# Changing a minibinder against Alteromonas AhpD, side chain by side chain

The starting design is a 76-residue minibinder that sets its second and third helices, and the loop between them, against a mostly helical face of the alkyl hydroperoxide reductase AhpD from Alteromonas.

Target sequence: MTNALTPNYLYQHYPNIPTSLTSLVSEHTSDALPSKLIHLVRLLASQINNCEFCQNMHIQEALKDGDTLQRIDALPTWKSCLLFTEQEKQALLWTKTLTLLHENNNIADEYKDTLEAFGEQRFMALTTVILQINSWNRIAKGLGF

Starting binder: GIEELVKEIKEFFRELRKNPKLTNDEILDRVWDEAVERYYEWLKENPGKKLKPDETGHGFMLKVFKEVLEELKKDN

Predicted complex (target, then binder):
């Protein structure tokens, strides 16, 4: 039954999964990036992966942190949207690239551009956030949360 | 703060445990739903503050369930 796939079942019987994923982005890592950017990255990845549970969560967190409904509504079309800064667009591009690896166009260029835009520490923080959210998307979507 | 929210959810958990017709799994399922609902209410009440790791959705739920499951084990 669906009870074997509930969030409670995951946390009760497989606690290593949520524990490890939560710890993957430490406070030091999250402090390296603007919090609004982190919410946008997590929301975009969740949209690309069609994870409704994760989308709802990250919309609410973005609003809590002072982002606007206009920016949130525009996120799926971020490339052409003037509401996002060039640095935000670079992070969102990297988010798309790592989420859709099979669409492997210009990864080397995007790696170089993203690294230049953020520097090594913030680039690795961004990459870590992307890895974490993609794993959560897979759990929530794949297990039917 | 988030610590007060966790305390409120633990009190909700303890009230559910007084019902002998509820299994532990049924209690934990209700705790999950209540925790999610109260977390979203807490977010709305505290606009504009940066979320710490244990104040993110998954970090908060991990904190709640770690404490609730520890309390459940102590009743053996």
């Amino acid at each position: 039954m669906t009870n074997a796939l509930t969030p409670n079942y995951l946390y009760q019987h497989y606690p290593n999964i949520p524990t490890s994923l939560t710890s993957l982005v430490s406070e030091h890592t999250s402090d390296a990036l603007p919090s609004k950017l982190i919410h946008l990255v997590r929301l975009l990845a969740s949209q690309i992966n069609n994870c409704e549970f994760c989308q709802n969560m990250h919309i609410q967190e973005a609003l809590k942190d002072g982002d606007t409904l206009q920016r949130i509504d525009a996120l799926p079309t971020w490339k052409s949207c003037l509401l996002f800064t060039e640095q935000e667009k670079q992070a969102l591009l990297w988010t798309k690239t790592l989420t859709l690896l099979h669409e492997n166009n210009n990864i080397a260029d995007e790696y170089k551009d993203t690294l230049e835009a953020f520097g090594e520490q913030r680039f690795m923080a961004l990459t870590t956030v992307i890895l974490q959210i993609n794993s959560w998307n897979r759990i929530a979507k794949g297990l039917g949360f | 703060g988030i610590e007060e929210l966790v305390k409120e959810i633990k009190e909700f958990f303890r009230e559910l445990r007084k019902n002998p017709k509820l299994t532990n799994d049924e209690i934990l399922d209700r705790v999950w739903d209540e925790a999610v609902e109260r977390y979203y209410e807490w977010l709305k009440e505290n606009p504009g503050k940066k979320l710490k790791p244990d104040e993110t959705g998954h970090g908060f739920m991990l904190k709640v369930f770690k404490e609730v499951l520890e309390e459940l084990k102590k009743d053996n």

Every structure and every effect on binding here is computed, with no experiment behind it.

Helix 2 runs from target Pro7 and Asn8 across to target Gln60, Glu61 and Lys64. The loop makes backbone hydrogen bonds to the last two, while helix 3 covers target Tyr11, Pro18, Met57 and Trp136. Below, residues belong to the binder unless marked as the target's. Each variant is compared with the parent sequence, meaning the best design so far.

## The helical faces

The first variant combines W32Y in helix 2 with M61L in helix 3. Trp32 lies against target Pro7, Tyr11 and Phe53, while Met61 only grazes target Tyr11. In terms of predicted binding, the pair is an improvement, and it becomes the parent sequence. Tyr32 keeps target Pro7 and Phe53, Leu61 remains marginal, and Val36 now reaches target Phe53. The smaller ring may let helix 2 settle differently, though neither change is tested alone.

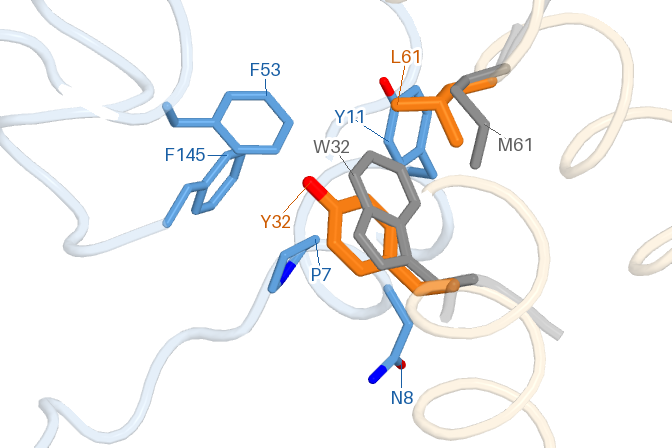
W32Y and M61L near target Pro7, Tyr11 and Phe53, with old side chains gray, new ones orange and target residues blue. Here and below, any dashes link polar atoms that lie close in one sampled model; the text follows the consensus of the predictions, so the two can differ.

Next come Y40F and K44Y, both in helix 2. Tyr40 rests on target Met57 and Gln60 and hydrogen-bonds to that methionine's backbone; Lys44 brushes target Gln60. Modelled binding deteriorates, so the parent sequence stays. Phe40 keeps the packing and adds target Asn56 but loses the hydrogen bond, and Tyr44 finds no stable partner. The missing hydroxyl is a plausible cost.

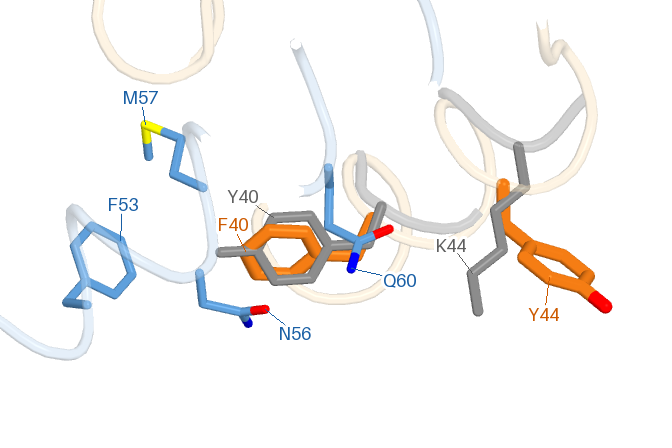
Y40F and K44Y with target Phe53, Asn56, Met57 and Gln60.

K49V in the loop is paired with L62Y in helix 3. Lys49 binds target Lys64 through its backbone, and Leu62 contacts target Tyr11, Pro18, Thr19 and Thr22. I'd call this a predicted winner, and both changes carry forward. Val49 preserves the backbone bond while removing a positive charge near the target lysine. Tyr62 gives up target Thr22 but hydrogen-bonds to target Thr19, which seems to suit this partly polar patch. Tyr32 also trades target Phe53 for Tyr11.

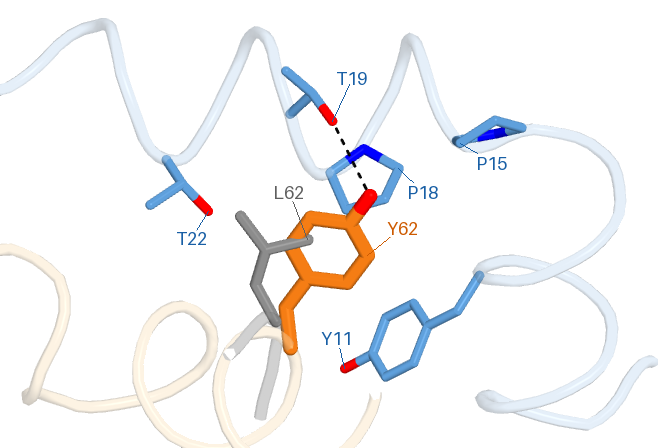
L62Y among target Tyr11, Pro18, Thr19 and Thr22.

## The end of the loop and its neighbors

R17K and T56E change a helix 1 arginine with no lasting target contact and a loop threonine that skims target Arg42 and Glu61. Computed binding takes a large step backward, and the variant is dropped. The model cannot place the binder reliably, so there are no contacts to explain the result or separate the changes.

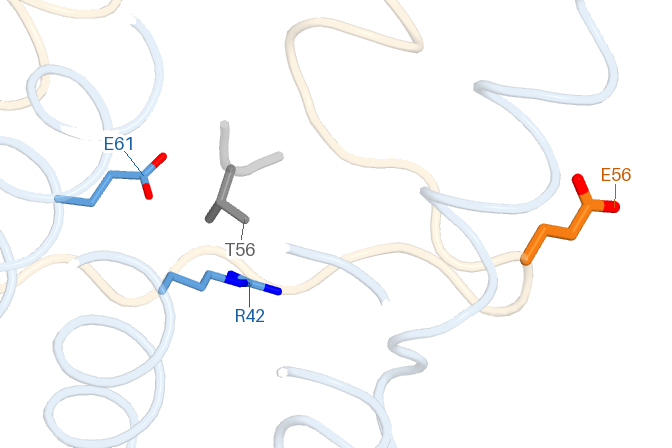
T56E, overlaid on the parent sequence's pose, beside target Arg42 and Glu61.

With G57Q and Y62F, the old residues are a loop glycine whose backbone bonds to target Glu61 and the tyrosine bonded to target Thr19. Predicted binding deteriorates sharply, and neither is kept. Again no trustworthy pose emerges. Glycine allows tight approaches and unusual backbone angles, so adding a side chain could matter, as could losing the hydroxyl.

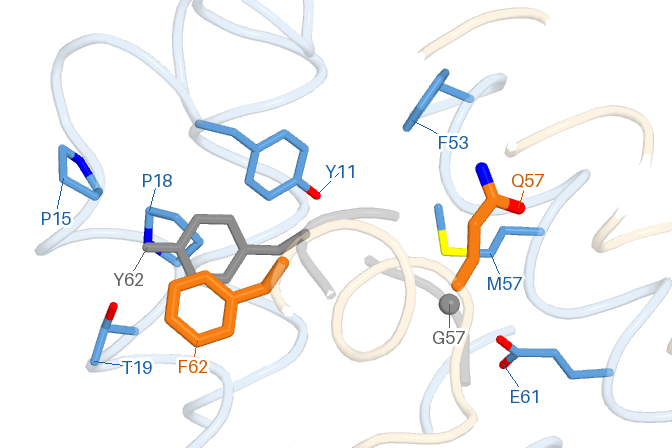
G57Q and Y62F with target Tyr11, Pro18, Thr19, Met57 and Glu61.

## Contacts around target Tyr11 and Glu61

Y39H and F65L replace a helix 2 tyrosine that hydrogen-bonds to target Glu61 and a helix 3 phenylalanine touching target Asn8, Tyr11 and Gln12. I'd call this a heavy loser in the model, leaving the parent sequence unchanged. His39 makes no persistent contact, and Leu65 keeps only target Tyr11. Histidine may be too short to reach the carboxylate.

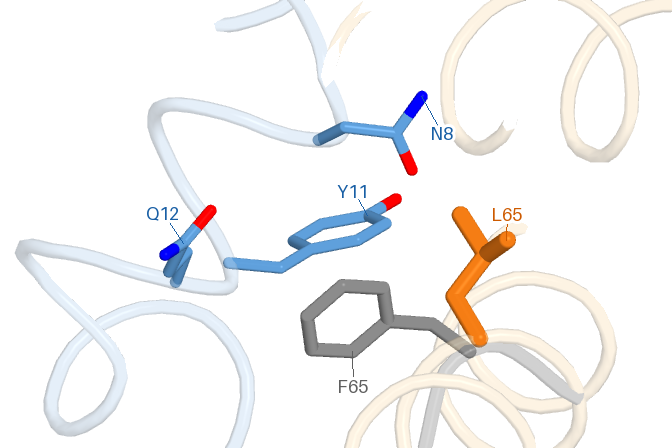
F65L beside target Asn8, Tyr11 and Gln12.

Another variant joins L28H in helix 2 with Y62L. Leu28 meets target Asn8 with both backbone and side chain, and Tyr62 holds target Thr19. For predicted binding this is a large step backward, and it is discarded. His28 hydrogen-bonds to target Asn8 and Gln12, but Asp29 loses its bond to target Asn8 and Val36 leaves target Phe53. Leu62 regains target Thr22 but cannot bond to target Thr19. The new polar contacts apparently don't repay those losses.

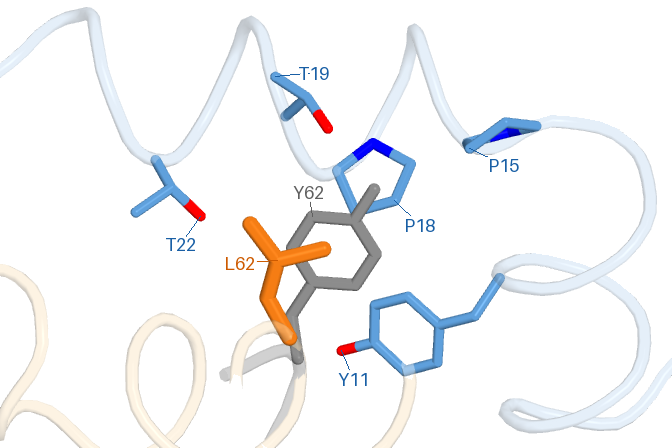
Y62L among target Tyr11, Pro18, Thr19 and Thr22.

Y39L, G48A and L51V arrive together. Tyr39 bonds to target Glu61, while in the loop Gly48 pairs its backbone with that of target Lys64 and Leu51 leans on the same lysine. Computed binding deteriorates badly, so the parent sequence stands. Val51 keeps its contact, but Leu39 and Ala48 lose theirs, and Pro53 moves from target Glu27 to Ile38 and Arg42. The loop seems to shift once those anchors go.

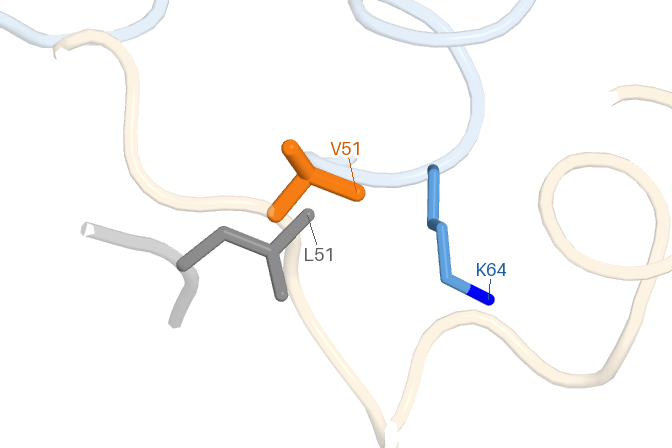
L51V next to target Lys64.

Y32F, Y39T and V49F alter the ring on target Pro7 and Tyr11, the hydrogen-bond donor to target Glu61, and a backbone link to target Lys64. I'd call the set a big predicted loser, and it goes no further. Phe32 and Phe49 preserve their predecessors' contacts, whereas Thr39 has no regular partner and Gly48 loses its backbone bond. Suspicion falls on position 39 again, although it never changes alone.

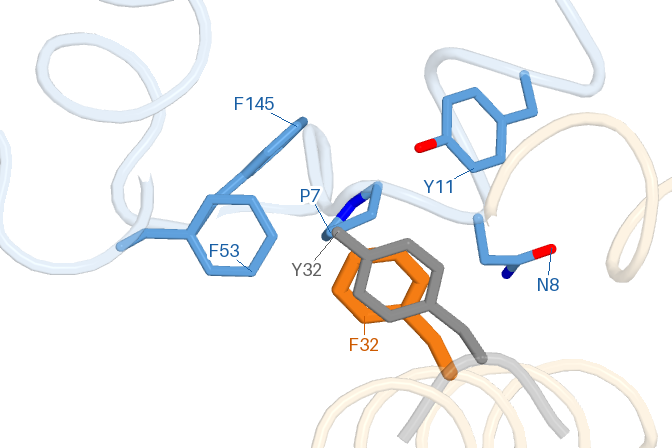
Y32F with target Pro7, Tyr11 and Phe53.

## Around target Arg42 and Trp136

T56E returns, now with H58M and L69I in helix 3. Thr56 is just within reach of target Arg42 and Glu61, His58 sits against target Phe53, Met57 and Trp136, and Leu69 has no consistent contact in this parent sequence. In terms of modelled binding, this is an improvement, and all three are adopted.

Glu56 forms a salt bridge with target Arg42, despite the like charge of target Glu61 nearby. Met58 extends its contacts to target Phe145, and Ile69 meets target Tyr11 and Gln12. Flexible, nonpolar methionine probably suits that aromatic pocket better than histidine. The earlier setback with T56E evidently depends on its sequence context.

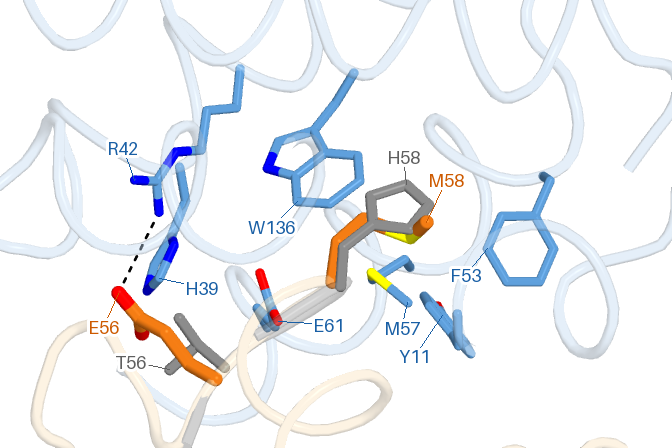
H58M and T56E with target Arg42, Phe53, Met57, Glu61 and Trp136.

L43I and E56Y replace the helix 2 leucine spanning target Gln60, Glu61 and Lys64, and the glutamate paired with target Arg42. Predicted binding deteriorates greatly, and both are rejected. Tyr56 touches target His39 and Glu61 and bonds to target Asp65, but the salt bridge disappears. Ile43 loses target Glu61, and Tyr40 loses its bond to target Met57. Either the lost charge pair or isoleucine's branching near the backbone could be responsible.

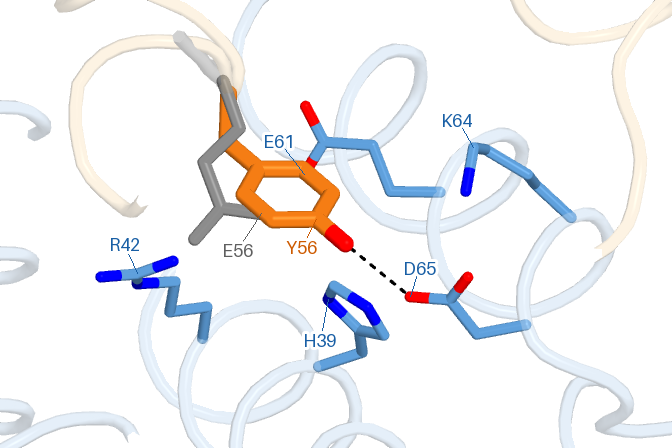
E56Y among target His39, Arg42, Glu61 and Asp65.

## The loop and its flanking helices

D54S and G57L are both loop changes. Asp54 lightly touches target Thr22, and Gly57 supplies its backbone bond to target Glu61. I'd call this a major loser for computed binding, and the parent sequence stays. No dependable pose is found, as with G57Q, which hints that a side chain at 57 is hard to accommodate.

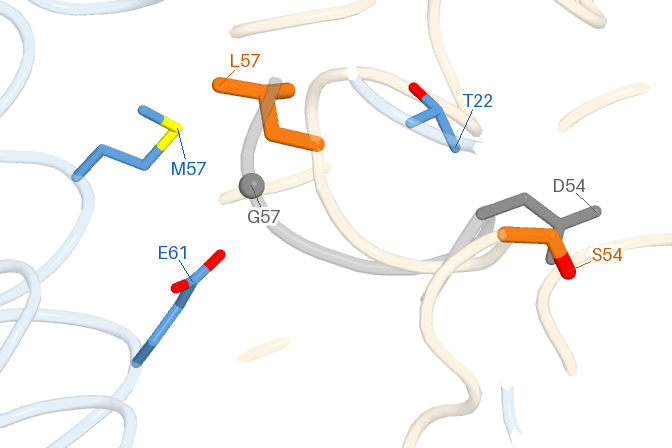
G57L and D54S with target Thr22, Met57 and Glu61.

D54E and F65M change that same peripheral aspartate and the phenylalanine now resting on target Asn8 and Tyr11. In terms of predicted binding, the pair is an improvement and becomes the parent sequence. Glu54 still only skims target Thr22, Met65 keeps just target Tyr11, and Glu56 now lies near the like-charged target Asp65. These contacts don't explain the gain, but they show that position 65 need not be aromatic.

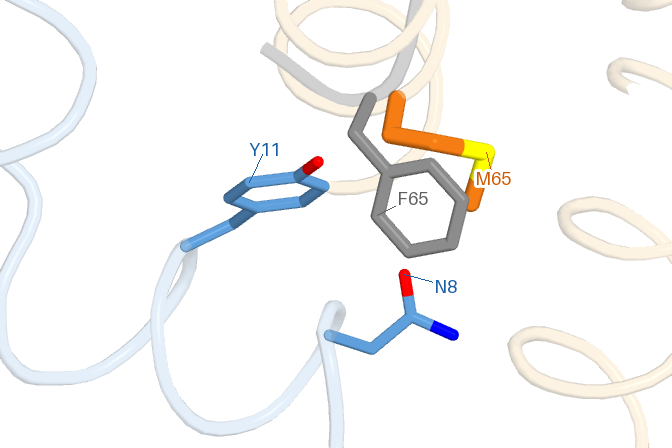
F65M beside target Asn8 and Tyr11.

Y39N and G57I change two residues that hydrogen-bond to target Glu61. Modelled binding deteriorates steeply, and neither carries forward. Ile57 keeps the backbone bond and touches target Met57, but Asn39 disengages, and the bonds from Leu28, Tyr40 and Val49 disappear. Bulk at 57 may unseat the binder, and asparagine probably lacks tyrosine's reach.

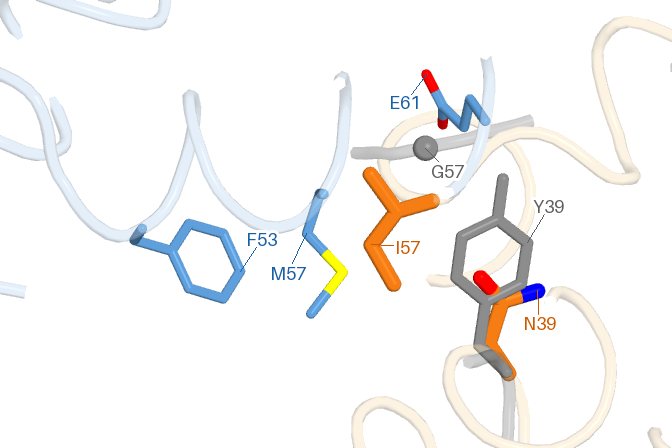
G57I and Y39N with target Phe53, Met57 and Glu61.

L51Y comes with Y62F. Leu51 now has only a glancing contact with target Lys64, while Tyr62 still bonds to target Thr19. I'd call this a predicted loser by a wide margin, so it is set aside. Tyr51 lies against target Lys64, and Pro53 leaves target Val25. Phe62 keeps all the packing but lacks the hydrogen bond, which points toward the hydroxyl without isolating it.

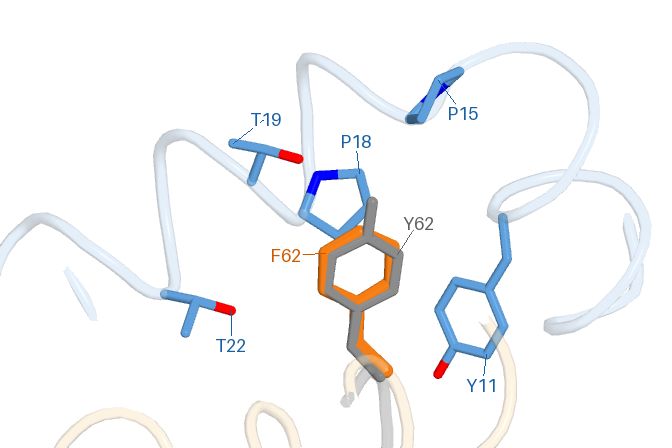
Y62F among target Tyr11, Pro18, Thr19 and Thr22.

P47E, P53H and M58L replace a loop proline brushing target Lys64, another on target Val25 and Glu27, and the methionine in the aromatic pocket. Computed binding takes a large step backward, and the parent sequence is retained. Glu47 stays marginal, His53 gives up target Glu27 and bonds to target Arg42 and Gln132, and Leu58 misses target Phe145. Removing the prolines may loosen the loop, and leucine may underfill the pocket.

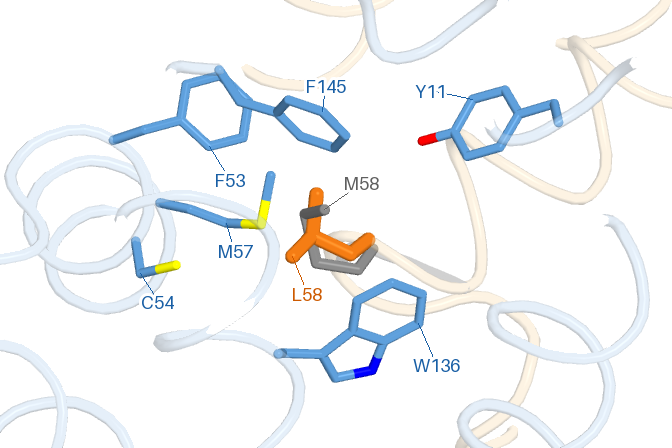
M58L with target Phe53, Met57, Trp136 and Phe145.

## What this target asks of a binder

The best design carries W32Y, K49V, D54E, T56E, H58M, M61L, L62Y, F65M and L69I. It is predicted to bind far better than the start, with a confidently modelled interface.

Final binder: GIEELVKEIKEFFRELRKNPKLTNDEILDRVYDEAVERYYEWLKENPGVKLKPEEEGMGFLYKVMKEVIEELKKDN

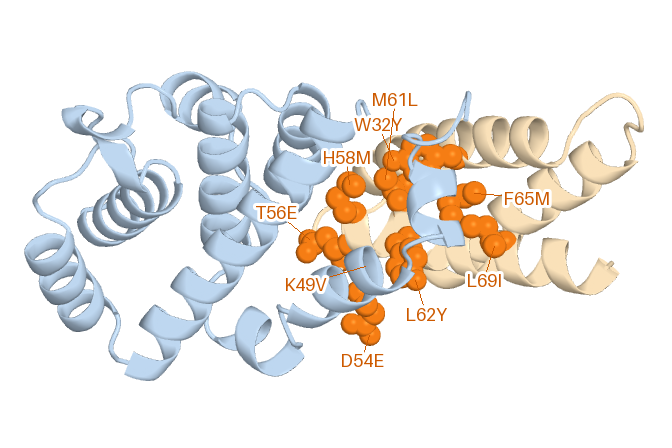
The final complex, with the target pale blue, the binder pale orange and side chains that differ from the start as orange spheres.

Because the changes come in groups, individual preferences remain inferences. The predictions favor tyrosines that both pack and hydrogen-bond: Tyr39 to target Glu61, Tyr40 to the backbone of target Met57, and Tyr62 to target Thr19. They also favor a long, flexible nonpolar residue at 58 for the pocket around target Trp136 and Phe145, and Tyr32, Met65 and Ile69 around target Tyr11.

In the loop, the favored design has an acid at 56 facing target Arg42, glycines at 48 and 57 making backbone bonds to target Lys64 and Glu61, and both prolines intact. The predictions argue against shortening Tyr39, adding a side chain at 57, removing the hydroxyls at 40 and 62, or gaining new hydrogen bonds at the expense of these anchors.